A phenylalanine on a strand of the target is the landmark of this site, with an alanine-glycine loop, a tyrosine and a glutamine also facing the binder. The target is a chitin-binding type-1 domain-containing protein from Pleosporineae, possibly just one domain of it, and the binder is a nanobody. Every structure and outcome here comes from prediction, with no binding measured.

Target sequence: MTCLGSTFGDCCSQYGYCGSSSGHCGTGCQSGFGNCDAPPAPGNICNVEGFANKAEYYASSYNLVDATDVSTCAALCLAEVACNSYLFNPGLQNCAYLMQSLSQGEFIAAAGTNQFFWDRACAEATTA

Starting nanobody: EVQLVESGGGLVQAGGSLRLSCVASGITVEDHSMAWYRQPPGNERDWVATIIGKRPLIADSVKGRFTVSRDNAKNTLYLQMNSLEPEDTATYYCWDVDTKIWGQGTLVTVSS

Predicted structure:
């Protein structure tokens, strides 16, 4: 089975469906069965709830800003060449963008923190 | 204004126990994810434990020896530290995960 040349799109999702959306071509895309976006670097974290092991991660924040969705800090992060991650708290309706990556902060995935985290590459893939 | 005030630190012999307290004002600890971090002398401030609702998360280095809990009536977060080792010597900080406010810290010194 291949999605190359299909009328639905050249990308094969993790579920085996052909398409051309980011849900088909991005994370989980099966390169053996179609074209994929350039894979994110191994270890990239996108939209994962948790917190950082290293307190210095939080000290590397440029700003904490009011936001109704994460796109505010995604855009602010892309505007700062040294920004490597961003986070969103939907309950408090704020977000932050930070110099350290989630690898540098030694990110810990944890459900229920109501804080969701992205490496910079997640924003670059969305705007591309 | 959110304030977190730690207490209960001190000098203890290896193998001993201490309970640290963090009294909160300006938030309701029951409604927040709350954490303990520690900073050994000359080192970074690293995660120790988090409580999310009723679910504790404990760092591997202290698992089985430390527990985190809260007393909602007193609006207080606790860290129970048992079987203390000299490597546990640090200033211990309470942290509100949601507001990102730190307490002032309480020093724990474990002598060999």
């Amino acid at each position: 089975m291949t999605c190359l040349g299909s009328t639905f799109g050249d990308c094969c999702s993790q579920y085996g469906y052909c398409g051309s959306s980011s849900g088909h071509c991005g994370t989980g895309c099966q390169s053996g069965f179609g074209n994929c976006d350039a894979p994110p670097a191994p270890g990239n974290i996108c939209n994962v709830e948790g917190f950082a092991n290293k307190a210095e991660y939080y000290a590397s924040s440029y700003n904490l800003v009011d936001a109704t969705d994460v796109s505010t800090c995604a855009a602010l992060c892309l505007a700062e060449v040294a920004c490597n991650s961003y986070l969103f708290n939907p309950g408090l309706q704020n977000c932050a963008y930070l110099m350290q990556s989630l690898s540098q902060g030694e990110f810990i995935a944890a459900a229920g923190t109501n804080q969701f985290f992205w490496d910079r590459a997640c924003a670059e893939a969305t705007t591309a | 204004e959110v304030q977190l005030v730690e207490s209960g630190g001190g000098l203890v012999q290896a193998g001993g126990s201490l309970r640290l307290s963090c009294v909160a004002s300006g938030i309701t600890v029951e409604d927040h994810s709350m954490a303990w971090y520690r900073q050994p002398p000359g080192n970074e401030r690293d995660w120790v434990a988090t409580i999310i609702g009723k679910r504790p998360l404990i760092a591997d280095s202290v698992k089985g020896r430390f527990t985190v809990s809260r007393d909602n009536a007193k609006n207080t977060l606790y860290l129970q530290m048992n079987s203390l080792e000299p490597e546990d010597t640090a200033t211990y900080y309470c942290w509100d995960v949601d507001t990102k406010i730190w307490g002032q810290g309480t020093l724990v010194t474990v002598s060999s």

Numbering runs sequentially along each chain rather than by an antibody scheme, and residues are the binder's unless marked as the target's. At the start, framework residues Y37, R45 and W47 hydrogen-bond to the target's backbone, while E44 and D46 form salt bridges with target K54. CDR2 faces the landmark, target F51, and the target's A110 to T113 loop; CDR3 faces target Y58 and Q115. Each trial modifies the best design so far, the incumbent, and is compared with it.

## Trial 1

Problem: In CDR2, R55 hydrogen-bonds to the backbone of target A111. In CDR3, V97 rests against target Q115 and bonds to it through its own backbone. What do R55->T and V97->E do?

Solution: The variant ranks far worse, with no reliable placement on the target. Threonine probably lacks arginine's reach, and glutamate adds charge at a nonpolar contact; either could be responsible.

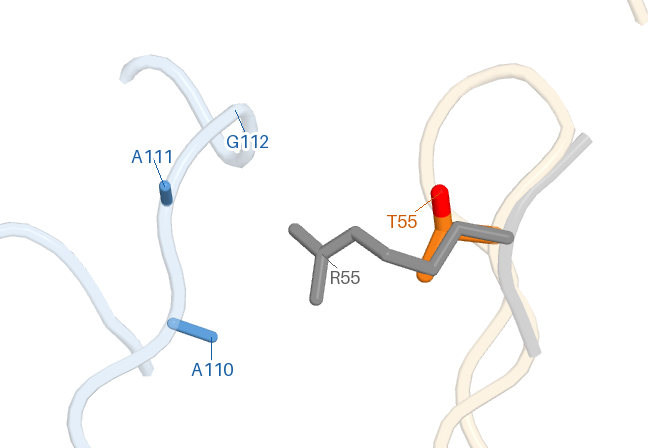
R55->T, overlaid on the incumbent's pose near target A110, A111 and G112, with the old side chain gray, the new orange and the target blue. These views use one predicted model apiece and draw its polar contacts as dashes; the description keeps to bonds found in a majority of the models.

## Trial 2

Problem: I52, in CDR2, lies against target G112 and T113. How does its isomer fare in I52->L?

Solution: Predicted affinity falls sharply, and the binder's position becomes uncertain. Leucine branches farther from the backbone, which may fit this loop less well in the starting design.

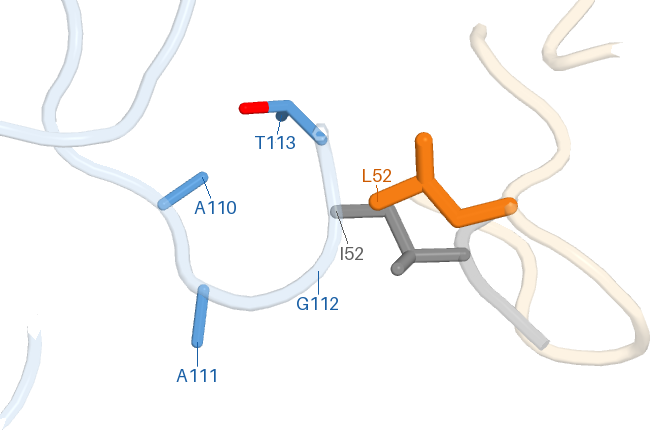
I52->L beside target A110 to T113.

## Trial 3

Problem: T50, in CDR2, touches target F51. What follows from T50->I?

Solution: The modelled interface improves, and this variant becomes the incumbent. I50 still meets target F51, probably giving the ring a better nonpolar partner than a hydroxyl-bearing side chain. Elsewhere, E44 settles against target K54 and D98 against target L92, while V97 loses its backbone hydrogen bond.

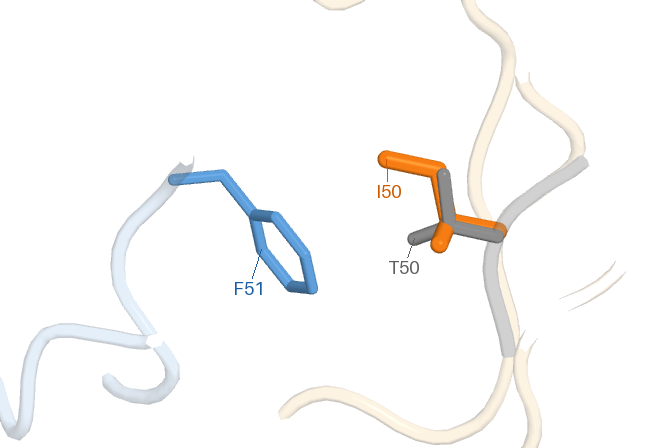
T50->I beside target F51.

## Trial 4

Problem: I52 contacts target G112 and T113, and W95 in CDR3 leans on target Y58. What comes of I52->L with W95->F?

Solution: The ranking is essentially unchanged, so the incumbent stays. Both new residues keep their partners, and V97 trades its packing against target Q115 for the backbone bond. A smaller ring appears adequate at 95. Leucine at 52 is tolerated here, unlike in trial 2, perhaps owing to I50 or F95.

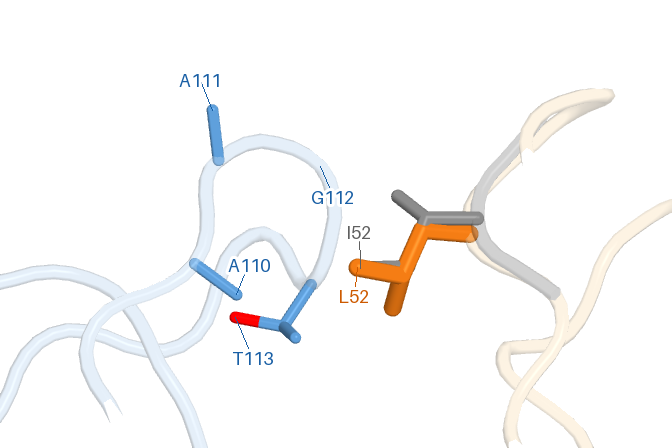
I52->L beside target A110 to T113.

## Trial 5

Problem: L57, in CDR2, only grazes target A110. Does L57->V matter?

Solution: It is predicted to diminish binding. V57 has no stable contact with the target. So faint a lost contact explains little, though leucine may also support neighboring CDR2 side chains.

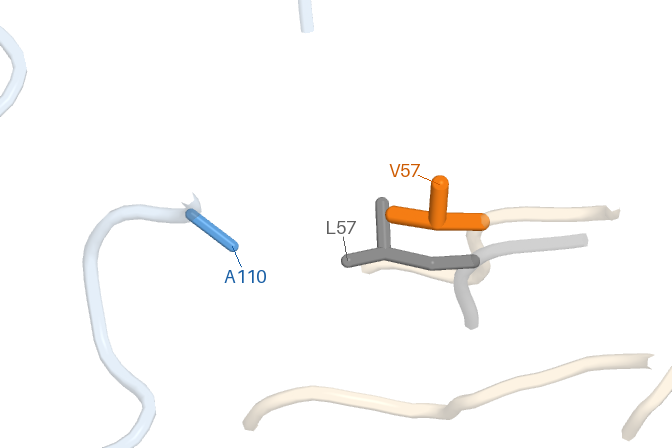
L57->V near target A110.

## Trial 6

Problem: S33, in CDR1, brushes target G112 and T113, and R55 bonds to the backbone of target A111. What is the effect of S33->R with R55->L?

Solution: The pair is computed to be strongly unfavorable, and no dependable complex emerges. Leucine's side chain cannot hydrogen-bond, and arginine at 33 may crowd the target loop, but this trial cannot separate the two.

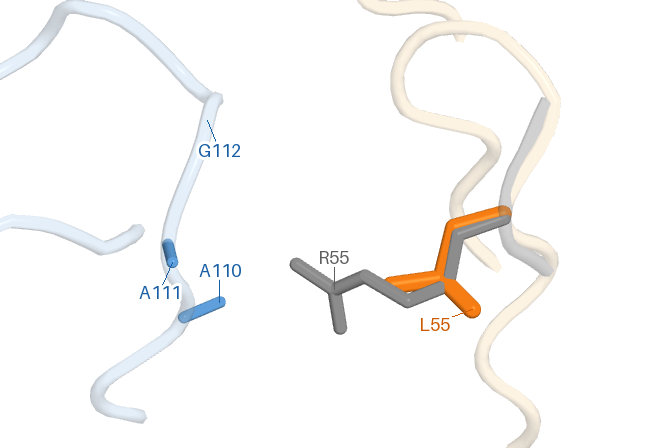
R55->L, overlaid on the incumbent's pose near target A110, A111 and G112.

## Trial 7

Problem: I52 sits against target G112 and T113, and D98 in CDR3 against target L92. How do I52->T and D98->Y perform?

Solution: The modelled interface deteriorates greatly. T52 keeps the same partners, and Y98 spreads across target N89, L92, N114 and Q115 and bonds to the backbone of target T113. S33 and V97 gain hydrogen bonds too, but R55 loses its bond to target A111. That loss, or the polarity at 52, may outweigh the added contacts.

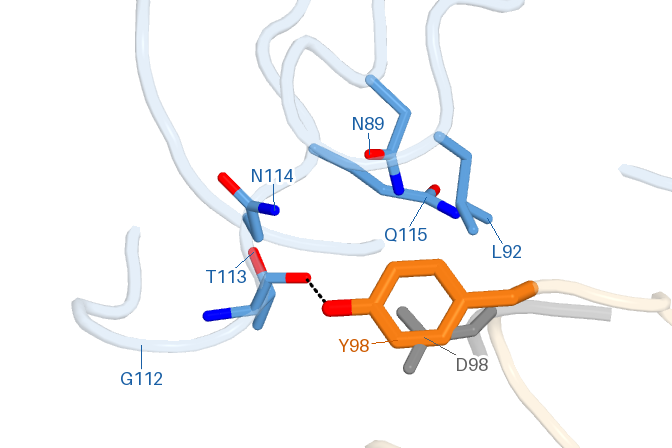
D98->Y among target N89, L92 and G112 to Q115.

## Trial 8

Problem: R55 reaches the backbone of target A111. What does R55->L do alone?

Solution: Predicted affinity drops steeply, and the binder has no well-defined pose. This replacement therefore suffices for an outcome like that of trial 6. A long hydrogen-bond donor probably anchors CDR2 to the target loop.

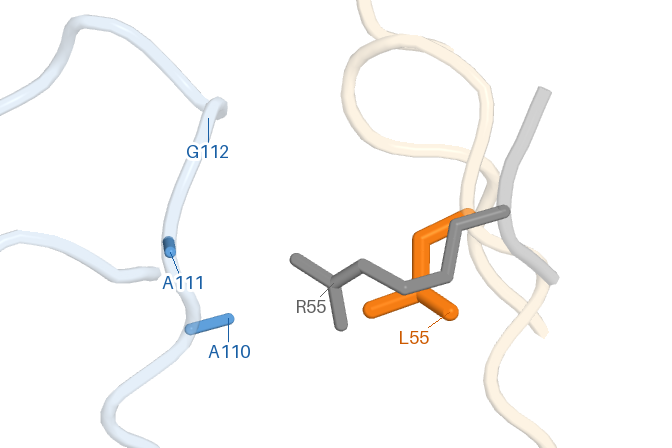
R55->L, overlaid on the incumbent's pose beside target A110, A111 and G112.

## Trial 9

Problem: In CDR3, D98 touches target L92, while K100 lies along target Y58 and L87 and hydrogen-bonds to target Q115. What results from D98->A with K100->M?

Solution: Together they are predicted to boost binding, and both enter the incumbent. A98 keeps target L92, M100 meets target Y58 and L64, and V97 regains its backbone bond to target Q115. Removing charge from this largely nonpolar patch plausibly repays the loss of lysine's hydrogen bond, though neither replacement is isolated.

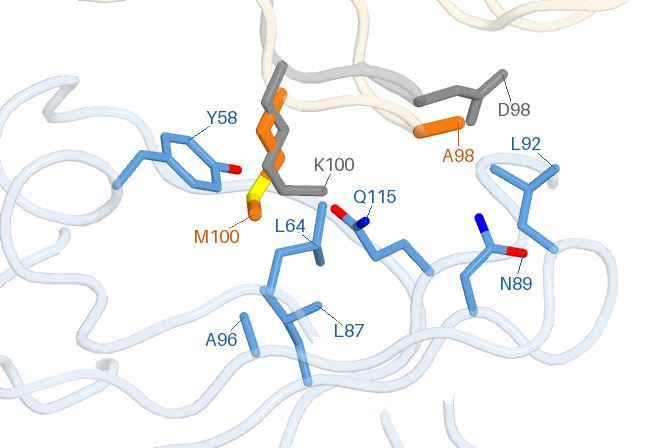
K100->M and D98->A among target Y58, L64, L87, L92 and Q115.

## Trial 10

Problem: I50 contacts target F51, and I52 contacts target G112 and T113. Where do I50->T and I52->L leave the design?

Solution: It ranks far worse. T50 only skims target F51, L52 keeps its partners, and M100 slips from target L64. As in trial 2, T50 with L52 fares badly, suggesting that leucine at 52 may depend on firm packing at 50.

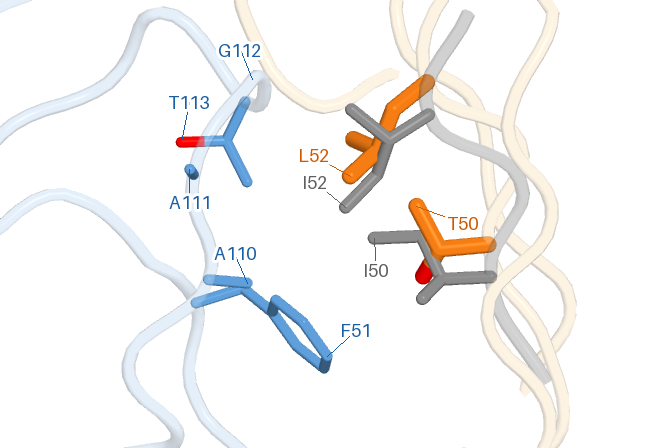
I52->L and I50->T beside target F51 and A110 to T113.

## Trial 11

Problem: I50 rests on target F51, and V97 meets target Q115 with both side chain and backbone. What about I50->L with V97->A?

Solution: The combination is computed to be unfavorable. L50 still touches target F51, and S33 gains a bond to the backbone of target T113. A97 keeps the backbone bond but loses the packing. That loss or leucine's different shape could account for the decline.

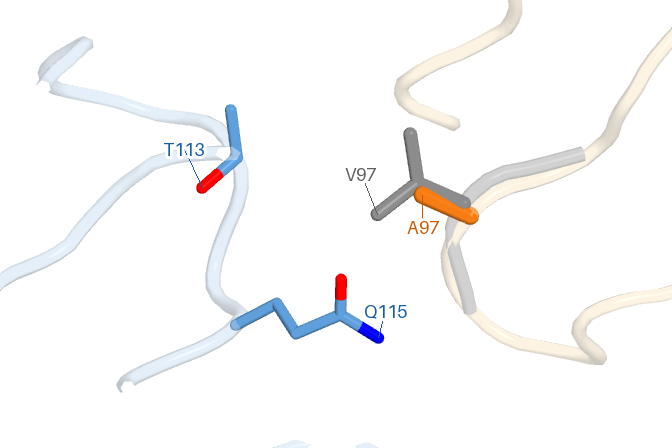
V97->A near target T113 and Q115.

## Trial 12

Problem: L57 lightly touches target F51 and A110, and V97 lies against target Q115. How do L57->N and V97->A compare with the incumbent?

Solution: Predicted affinity falls. N57 makes no lasting target contact, and A97 again retains only its backbone bond. Each gives up nonpolar surface, so the cost cannot be assigned to either.

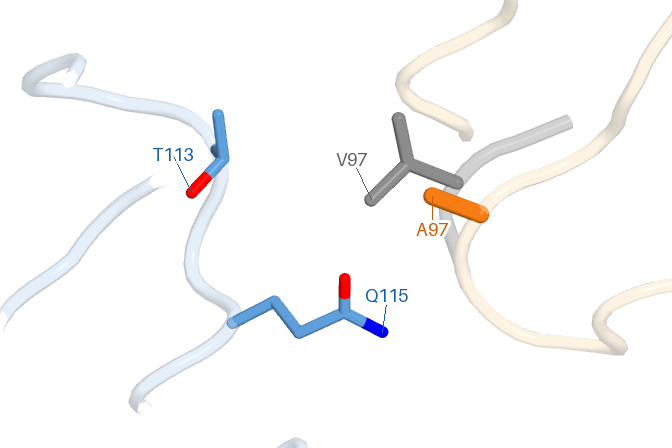
V97->A beside target T113 and Q115.

## Trial 13

Problem: V97 both touches and hydrogen-bonds to target Q115. What happens with V97->Y?

Solution: This is predicted to diminish binding severely. Y97 contacts target F51 and Y58 instead, abandoning target Q115 altogether. The ring is probably too large for valine's place and shifts CDR3.

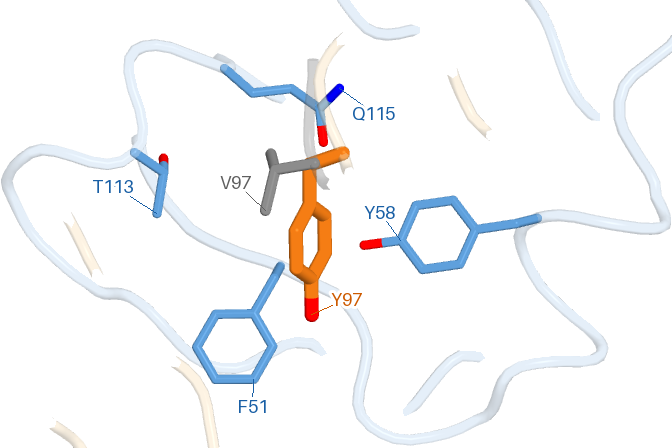
V97->Y among target F51, Y58, T113 and Q115.

## Trial 14

Problem: I52 offers a hydrocarbon side chain to target G112 and T113. What does I52->Q bring?

Solution: The modelled interface deteriorates. Q52 keeps those neighbors, S33 bonds to the backbone of target G112, and L57 closes on target F51. However, R55 loses its bond to target A111, as in trial 7, so a polar residue at 52 may disturb that anchor.

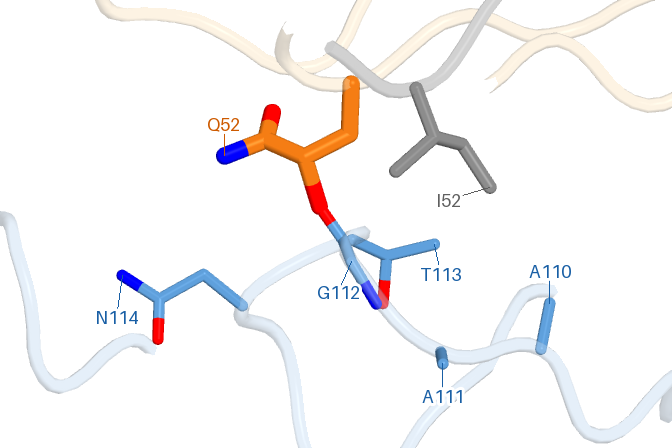
I52->Q beside target A110 to N114.

## Trial 15

Problem: I52 lies on target G112 and T113, and L57 grazes target F51 and A110. What is the result of I52->N with L57->S?

Solution: The variant ranks worse. N52 touches target G112 and bonds to the backbone of target A111, while S57 holds no steady contact. S33 gains a bond to target G112, and E44 no longer sits near the like charge of target E56. These gains apparently fail to repay the lost nonpolar surface.

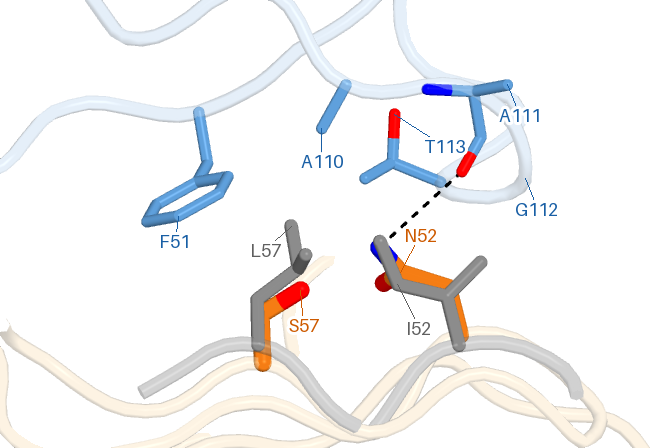
I52->N and L57->S near target F51 and A110 to T113.

## Trial 16

Problem: T99, in CDR3, has only a glancing contact with target L64. What does T99->S change?

Solution: Predicted affinity holds level, and the incumbent stays. S99 brushes the same residue, so the methyl group seems dispensable. M100 loses its contact with target L64 at no evident cost.

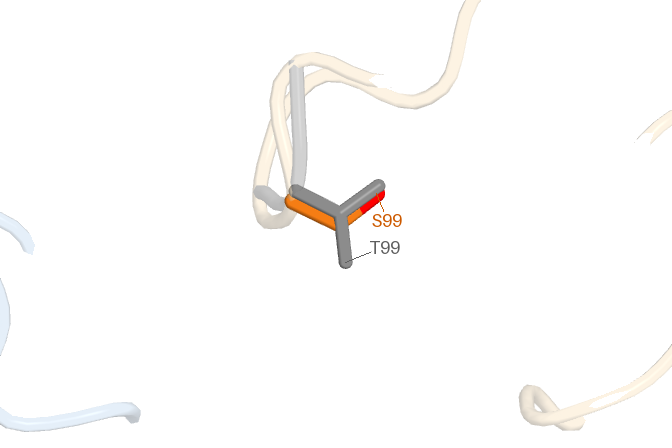
T99->S, with no target residue close enough to be drawn.

## Trial 17

Problem: V29, in CDR1, has no regular target partner, and A98 touches target L92. How do V29->I and A98->D fare?

Solution: The pair is computed to be about neutral and is not kept. I29 stays clear of the target, D98 touches target L92, and M100 again leaves target L64. Since restoring aspartate costs little, K100->M probably supplies the gain in trial 9, unless I29 masks a loss.

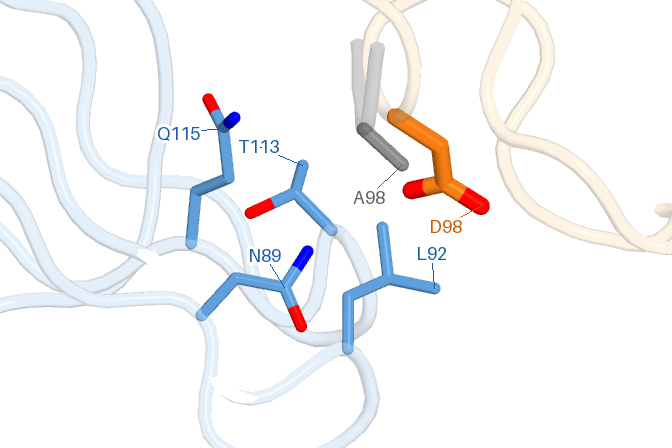
A98->D near target N89, L92, T113 and Q115.

## Trial 18

Problem: I52 meets target G112 and T113, and A98 meets target L92. What follows from I52->V with A98->L?

Solution: The variant ranks about the same, leaving the incumbent in place. Both residues keep their partners, and E44 is no longer close to target E56. Valine preserves isoleucine's branching and nonpolar character, and position 98 appears to have room for leucine.

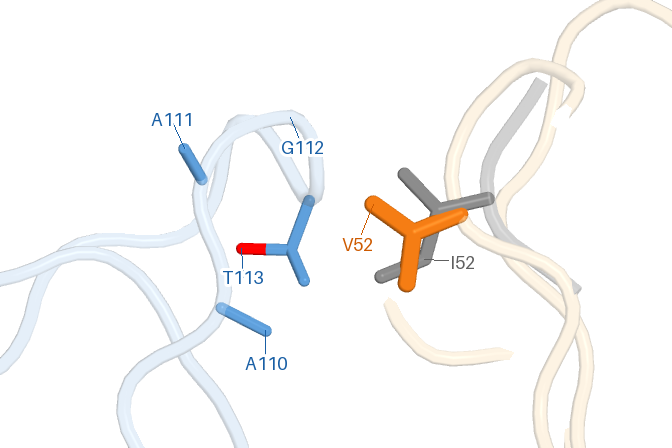
I52->V beside target A110 to T113.

## What the predictions favor

The best design overall comes from trial 9. It carries T50->I, D98->A and K100->M, has a confidently predicted interface, and ranks far better than the start.

Final nanobody: EVQLVESGGGLVQAGGSLRLSCVASGITVEDHSMAWYRQPPGNERDWVAIIIGKRPLIADSVKGRFTVSRDNAKNTLYLQMNSLEPEDTATYYCWDVATMIWGQGTLVTVSS

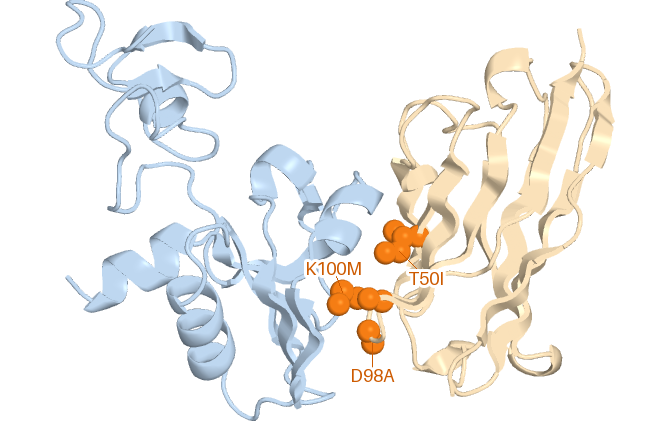
The whole final complex, with the target pale blue, the binder pale orange and the side chains that differ from the start as orange spheres.

In CDR2, the predictions favor isoleucine at 50 against target F51, arginine at 55 reaching the backbone of target A111, and leucine at 57. Position 52 suits a branched nonpolar residue against target G112 and T113: isoleucine or apparently valine, with leucine tolerated only alongside I50 and F95.

In CDR3, they favor an aromatic ring at 95 and probably methionine at 100, both against target Y58, with compact valine at 97 beside target Q115. Position 98 appears to accept alanine, aspartate or leucine, and 99 threonine or serine. The framework contacts from Y37, E44 to W47, and W102 persist around target F51 to A55, though no trial tests them.

The predictions argue against replacing R55, making 52 polar, shortening 57 or putting a bulky ring at 97. On this target, added contacts and hydrogen bonds do not by themselves raise predicted affinity; well-fitted nonpolar side chains around an intact arginine anchor do best.